Mutating a nanobody against a Sphingomonas Rap1a protein

The target was a Rap1a immunity protein domain-containing protein from an unclassified Sphingomonas.

Target sequence, possibly a single domain: MSVGTFLTRADALKAQGIGAMLSPEFAALRDEAKAATRQLRAEDEARRAAGKRPIACVPEGSSVGIMKMLDGLNALSPAEKKQPLKDGYARVLAKRYPCG

Starting nanobody, numbered sequentially along the chain: QVQLQESGGGLVQAGGSLRLSCAASGRTDNIYLMGWFRKAPGKEREFVAAIDYSDNKIYYADSVKGRFAFSRDNAKNTVYLQMNSLKPEDTAVYYCVAIREEPDGIKVFTLEVYWGQGTQVTVSS

Predicted complex (target, then binder):
């Protein structure tokens, strides 16, 4: 799923109000987000095993919550929004916590 | 992990009242939402009432507005559902639900959903 498609579906879900929480659409979007974080974790682990630069350099005690991630994804360029959700997550993290 | 324990269900006559409780334990920080859903036989699970922790607003399904009252006791990590003017249509298993932001190994939060075991509410005519 692209970043753009994810954001469009997330906005449509939010417009339905809190009664749509835990709907099939909520579950589908949550699963897409979890798949993106799982893929990103696997890529980061592979980079570290190969001695390569990590995806991002997050300081100890720092993290990105759901709302901050959504804000970061919305701020991506139109070209970046055409990319897979995993790549959008990677860009938001790399912009927020660069590795030098 | 969040554990949810419901209580307060039972059998009641139409027009009667019940009060449901849901105590949360374990990792109760970063809760985004707590609330109640219900499932009647042959029907899909439906939303009843919830609090959104981001704005502290309480929301109700239209079918229960004015009859049910949601409240929270932060000191006990417990939410309540006061159910008044009960109707046979309110017969269902009532589930407490919590949504929590869970960190992962890359310092990004995901949403995790926790359900209680459910408590039966039966309203006889």
């Amino acid at each position: 799923m692209s970043v753009g498609t994810f954001l469009t579906r997330a906005d449509a879900l939010k417009a339905q109000g809190i009664g749509a929480m835990l709907s099939p659409e909520f579950a589908a979007l949550r699963d897409e987000a979890k798949a993106a974080t799982r893929q990103l974790r696997a890529e980061d682990e592979a980079r570290r095993a190969a001695g390569k630069r990590p995806i991002a350099c997050v300081p100890e005690g720092s993290s990105v919550g759901i709302m901050k991630m959504l804000d970061g994804l919305n701020a991506l360029s139109p070209a970046e929004k055409k990319q897979p959700l995993k790549d959008g997550y990677a860009r938001v993290l790399a912009k927020r916590y660069p590795c030098g | 992990q969040v554990q949810l324990q419901e209580s307060g269900g039972g059998l009641v006559q139409a027009g009667g009242s019940l009060r449901l409780s849901c105590a949360a334990s374990g990792r109760t920080d970063n809760i985004y939402l707590m609330g109640w859903f219900r499932k009647a036989p042959g029907k899909e699970r439906e939303f009843v009432a919830a609090i959104d922790y981001s704005d502290n607003k309480i929301y109700y399904a239209d079918s229960v507005k004015g009859r049910f009252a949601f409240s929270r006791d932060n000191a006990k990590n417990t939410v309540y559902l006061q159910m008044n003017s009960l109707k046979p249509e309110d017969t269902a298993v009532y589930y407490c639900v919590a949504i929590r932001e869970e960190p992962d190994g890359i310092k990004v939060f995901t949403l995790e959903v926790y359900w209680g075991q459910g408590t039966q509410v039966t309203v006889s005519s």

All structures and binding effects described here were computed, and none was measured.

The first mutant put tyrosine in place of Ala50, in the nanobody's CDR2, and predicted affinity decreased. Alanine had only grazed the target's Ile18, whereas tyrosine rested against it. Among other shifts, however, the nanobody's Tyr59 lost Ile18 and its Phe47 lost the target's Gly19. The larger ring may have displaced neighbours that already covered this patch.

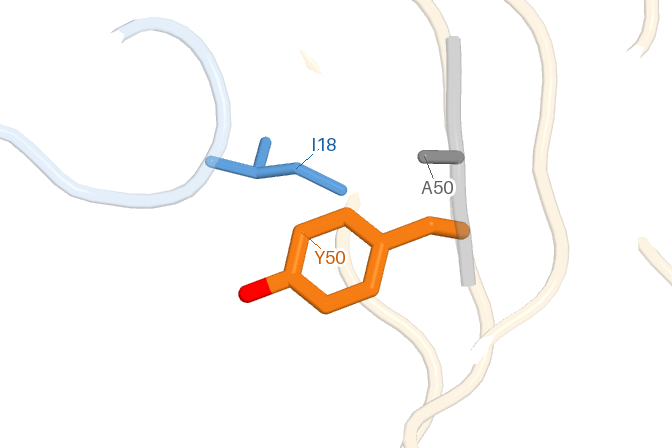
Tyrosine in place of Ala50 beside Ile18, with the old side chain in gray, the new one in orange and target residues in blue. These views use one predicted model apiece and draw its polar contacts as dashes; only those that persist from model to model count as bonds in the text.

With aspartate in place of Leu111, in CDR3, predicted affinity fell sharply. Leucine had lain against the target's Phe26 and Ile66, and the mutant could not be placed reliably on the target. Burying a charge between two hydrophobic side chains was probably too costly.

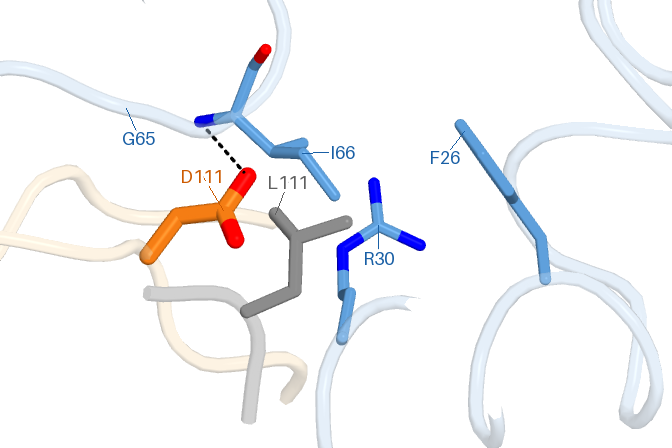
Aspartate in place of Leu111, with the target's Phe26, Arg30, Gly65 and Ile66.

Three CDR3 mutations came together next: tyrosine in place of Lys107, serine in place of Thr110 and isoleucine in place of Leu111. Predicted affinity decreased greatly. The original residues had touched the target's Val58 and Ser63, its Lys34, and its Phe26 and Ile66, respectively. No dependable complex emerged, so the loss could not be traced to any one mutation.

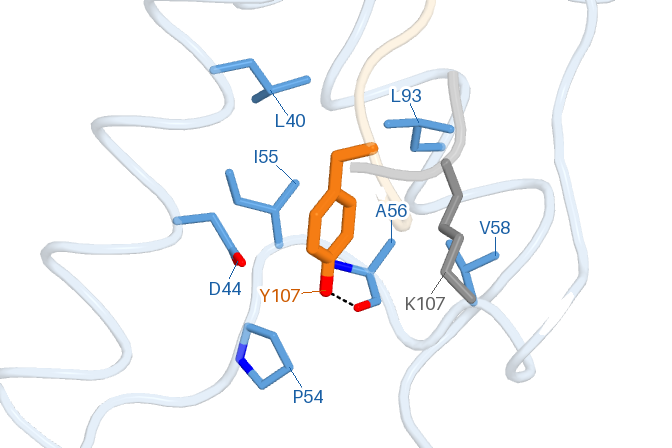
Tyrosine in place of Lys107, with target residues including Leu40, Asp44, Val58 and Leu93.

Glutamine in place of Ala50, aspartate in place of Val97 and isoleucine in place of Lys107 also brought a large decrease in predicted affinity. The binding arrangement became uncertain. Val97, in CDR3, had sat against the target's Leu22, an unwelcoming neighbour for a charge, though the other two mutations could have contributed.

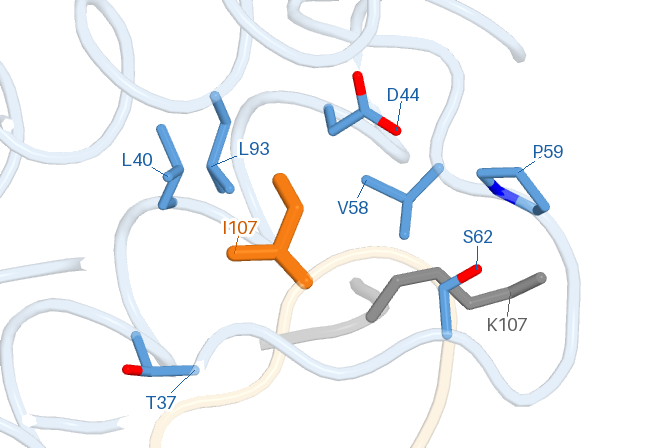
Isoleucine in place of Lys107, with target residues including Leu40, Val58, Pro59 and Leu93.

Proline in place of Ile99, in CDR3, lowered predicted affinity steeply. Isoleucine had also leaned on the target's Leu22, and the mutant had no convincing fit. Proline restricts the backbone and lacks an amide hydrogen, so it may have distorted the loop as well as shortening a hydrophobic side chain.

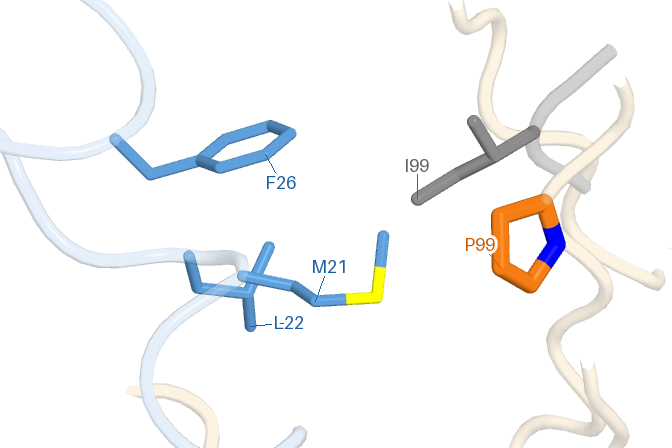
Proline in place of Ile99, with the target's Met21, Leu22 and Phe26.

When glycine was put in place of Lys107, predicted affinity increased, and this mutant became the parent sequence. Lysine's contacts with the target's Val58 and Ser63 disappeared, but the backbone hydrogen bond to the target's Val64 survived. Nearby, the nanobody's Asp104 gained a backbone hydrogen bond to the target's Arg41. Glycine's flexibility may have let the loop settle more comfortably.

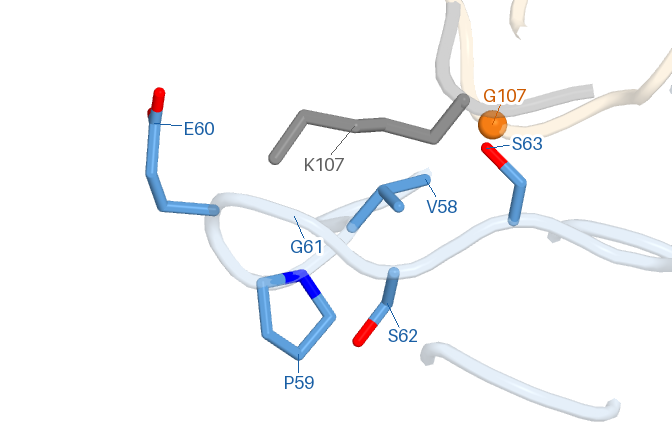
Glycine in place of Lys107, beside the target's stretch from Val58 to Ser63.

Asparagine in place of Asp104, in CDR3, left predicted affinity essentially unchanged, and the parent sequence was kept. Aspartate had rested on the target's Thr37, while asparagine hydrogen-bonded to it and retained the backbone bond to Arg41. Neither the negative charge nor the extra hydrogen bond seemed to matter much.

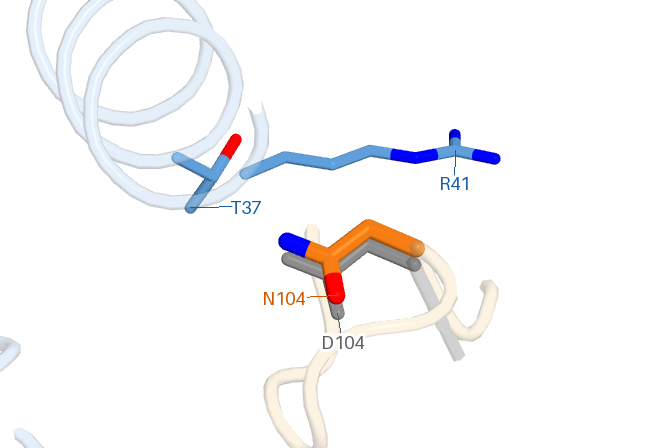
Asparagine in place of Asp104, with the target's Thr37 and Arg41.

Phenylalanine in place of Leu33, in CDR1, made little difference to predicted affinity and was not retained. Both side chains met the target's Ile18 and Met21. The site apparently had room for a ring, but the ring found no new partner.

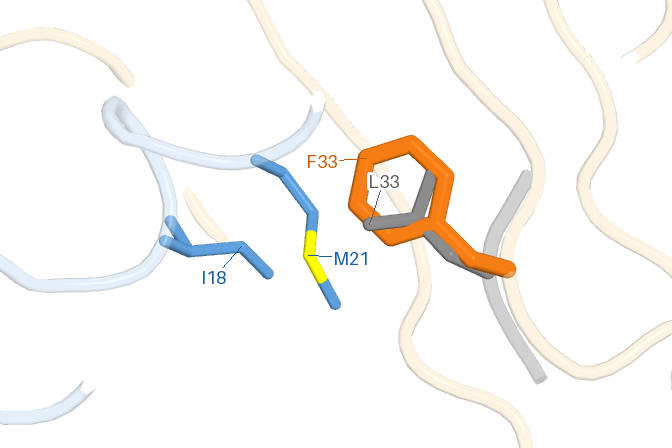
Phenylalanine in place of Leu33, with the target's Ile18 and Met21.

Another mutant combined glutamine in place of Glu101, tyrosine in place of Gly107 and aspartate in place of Glu112, all in CDR3. Predicted affinity dropped a long way. In the parent sequence, Glu101 had hydrogen-bonded to the backbone of the target's Ile66, and Glu112 had formed a salt bridge with the target's Lys34. Neutralizing one acid, shortening the other or adding bulk at 107 could each have hurt, but the modelled complex was too uncertain to say.

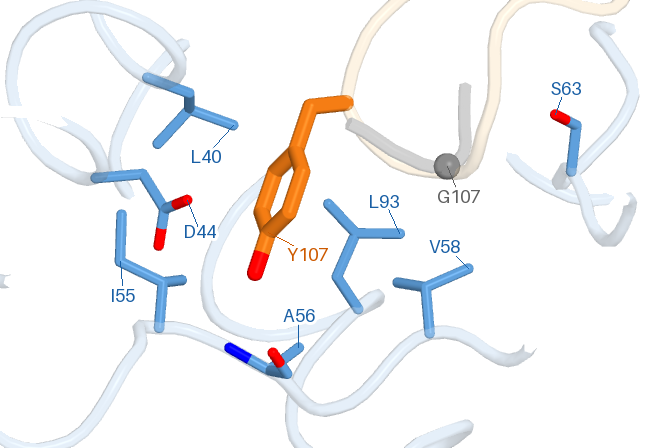
Tyrosine in place of Gly107, laid onto the parent's pose near target residues including Leu40, Asp44, Val58 and Leu93.

Threonine in place of Asp104 increased predicted affinity, giving a new parent sequence. Like aspartate, it touched the target's Thr37 and made a backbone hydrogen bond to Arg41, so the contacts did not explain the gain. Since asparagine had not helped, threonine's branched shape was a likelier reason than the loss of charge alone.

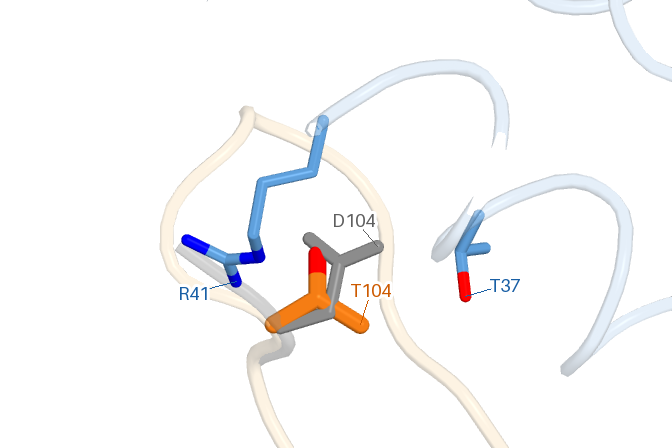
Threonine in place of Asp104, with the target's Thr37 and Arg41.

Predicted affinity was then tested with phenylalanine in place of Tyr32, leucine in place of Phe109 and valine in place of Thr110. It increased, and all three mutations joined the parent sequence. In CDR1, Tyr32 had only brushed the target's Met21 and Met67, whereas phenylalanine settled against Met67. In CDR3, leucine kept the contacts with the target's Ser63 and Gly65 and the backbone bond to Val64, while valine stayed against the target's Lys34. Shedding two hydroxyls may have suited the nonpolar parts of methionine and lysine, though no mutation was tested alone.

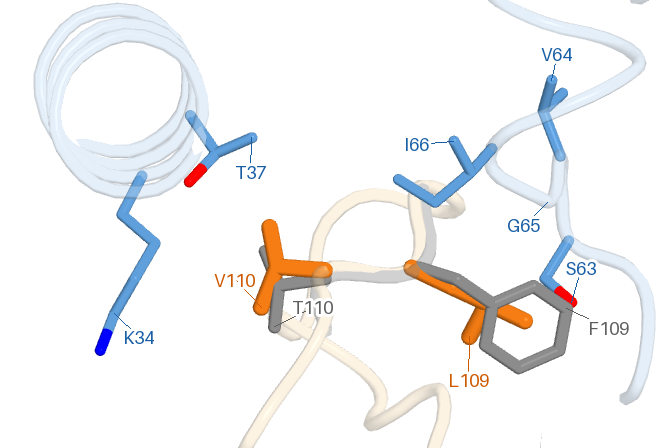
Leucine in place of Phe109 and valine in place of Thr110, with target residues including Lys34, Ser63, Val64 and Gly65.

A mutant with glycine in place of Thr104, serine in place of Leu109 and threonine in place of Val110 showed a decrease in predicted affinity. Glycine lost the target's Thr37, as did the nanobody's Ile106, while threonine still met the target's Lys34. Serine added hydrogen bonds to the target's Ser63 and the Val64 backbone. Those bonds perhaps could not repay the hydrophobic surface given up across the three positions.

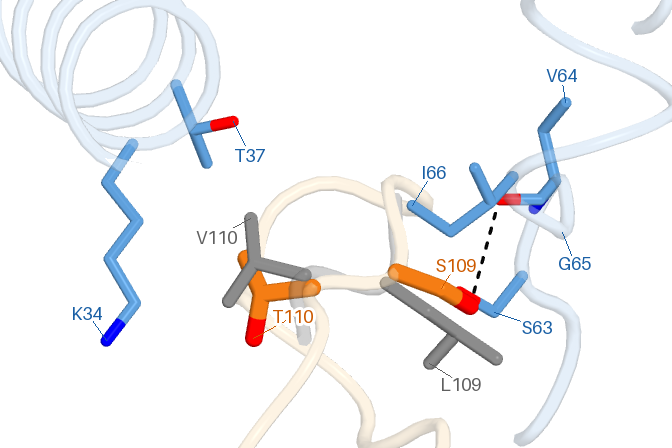
Serine in place of Leu109 and threonine in place of Val110, with target residues including Lys34, Ser63, Val64 and Gly65.

Proline in place of Ile106, tyrosine in place of Gly107 and isoleucine in place of Val113, all in CDR3, decreased predicted affinity severely. Ile106 had spanned the target's Thr37, Leu40 and Arg41, but proline reached only Arg41, and the nanobody's Thr104 lost its backbone bond to that arginine. Tyrosine gained the target's Val58 and Leu93 and a hydrogen bond to Arg48, while position 113 kept the target's Leu22 and Phe26. The loop's weakened hold on the helix carrying Arg41 may have outweighed the new contacts.

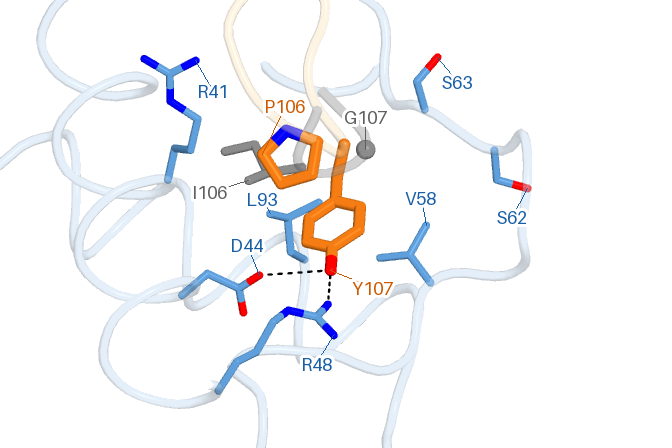
Tyrosine in place of Gly107 and proline in place of Ile106, with target residues including Arg41, Arg48, Val58 and Leu93.

With asparagine in place of both Val97 and Ile106, and isoleucine in place of Leu111, predicted affinity went down. Asn97 let go of the target's Leu22, and Asn106 traded three packing contacts for a hydrogen bond to the backbone of the target's Thr37. Ile111 kept the target's Arg30 and Ile66 but missed Phe26. Each mutation gave up hydrophobic contact, so all three may have shared in the loss.

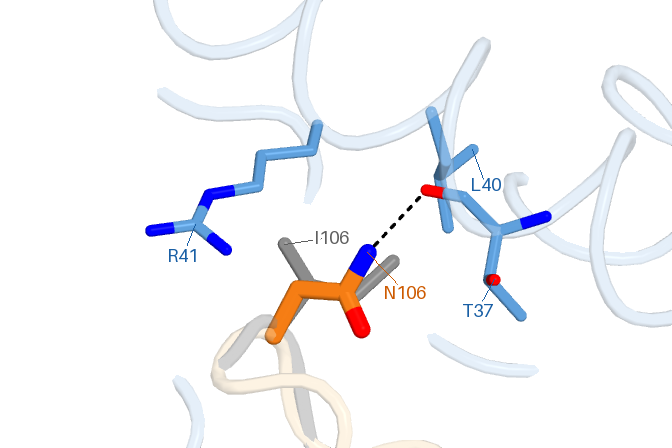
Asparagine in place of Ile106, with the target's Thr37, Leu40 and Arg41.

Histidine in place of Ala50, aspartate in place of Tyr59 and isoleucine in place of Val110 decreased predicted affinity. Histidine reached the target's Ile18, but aspartate, also in CDR2, lost tyrosine's hold on it. Isoleucine still lay against the target's Lys34. As with tyrosine at 50, the nanobody's Phe47 and Val97 lost the target's Gly19 and Leu22, respectively, which again suggested crowding, although the mutations' effects could not be separated.

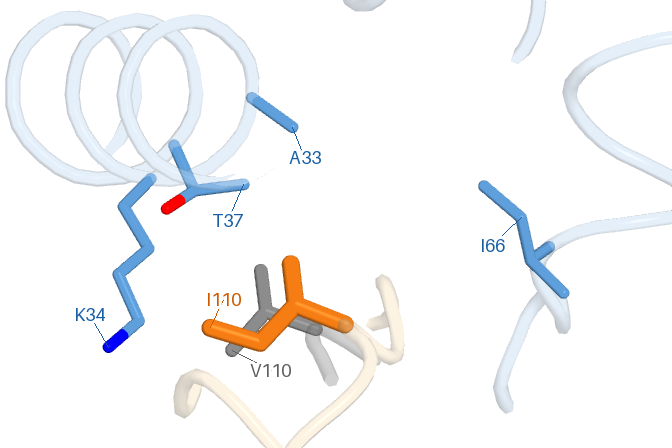
Isoleucine in place of Val110, with the target's Ala33, Lys34, Thr37 and Ile66.

Isoleucine in place of Thr28, in CDR1, kept predicted affinity about level and was not carried forward. Neither residue made a lasting contact with the target, which probably explained the indifference.

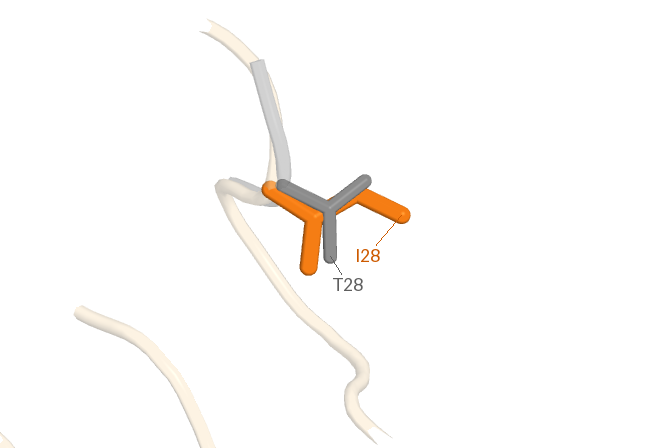
Isoleucine in place of Thr28, with no target residue close enough to be drawn.

The best design overall carried Phe32, Thr104, Gly107, Leu109 and Val110. Its interface was predicted with confidence, and its predicted affinity was far higher than that of the starting nanobody.

Final sequence: QVQLQESGGGLVQAGGSLRLSCAASGRTDNIFLMGWFRKAPGKEREFVAAIDYSDNKIYYADSVKGRFAFSRDNAKNTVYLQMNSLKPEDTAVYYCVAIREEPTGIGVLVLEVYWGQGTQVTVSS

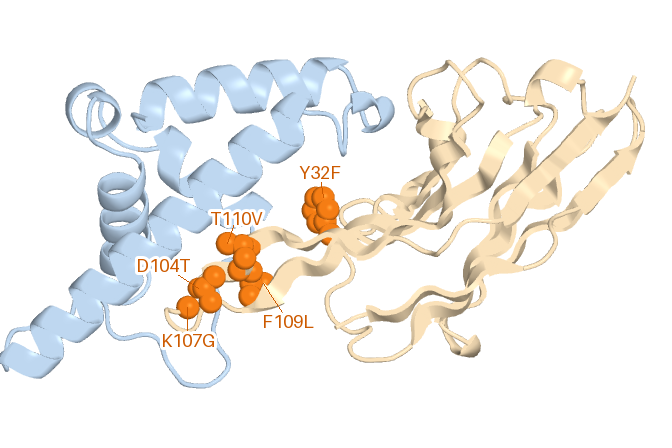
The final complex, with the target in pale blue, the nanobody in pale orange and the side chains that differ from the start as orange spheres.

The predictions favored hydrophobic cover for the target's Ile18, Leu22 and Phe26. The nanobody's Leu33, Phe47 and Tyr59 met Ile18, its Phe37, Val97, Ile99, Val113 and Trp115 surrounded Leu22, and its Leu111 bridged Phe26 and Ile66. CDR3 also placed Ile106 against the target's Leu40 and Arg41, and Val108, which was never mutated, against Met69, Tyr89 and Leu93. The polar anchors were backbone bonds from nanobody positions 107 and 109 to the target's Val64, a bond from Glu101 to the Ile66 backbone, and the salt bridge from Glu112 to Lys34.

Within that frame, the predictions favored glycine at 107, threonine at 104 and, as a group, nonpolar residues at 32, 109 and 110. They argued against a negative charge at 111, proline at 99 and a bulky residue at 50. Less directly, through combined mutants, they also argued against tyrosine at 107 and against trading hydrophobic contacts at 97, 106 or 109 for polar side chains, even where those added hydrogen bonds.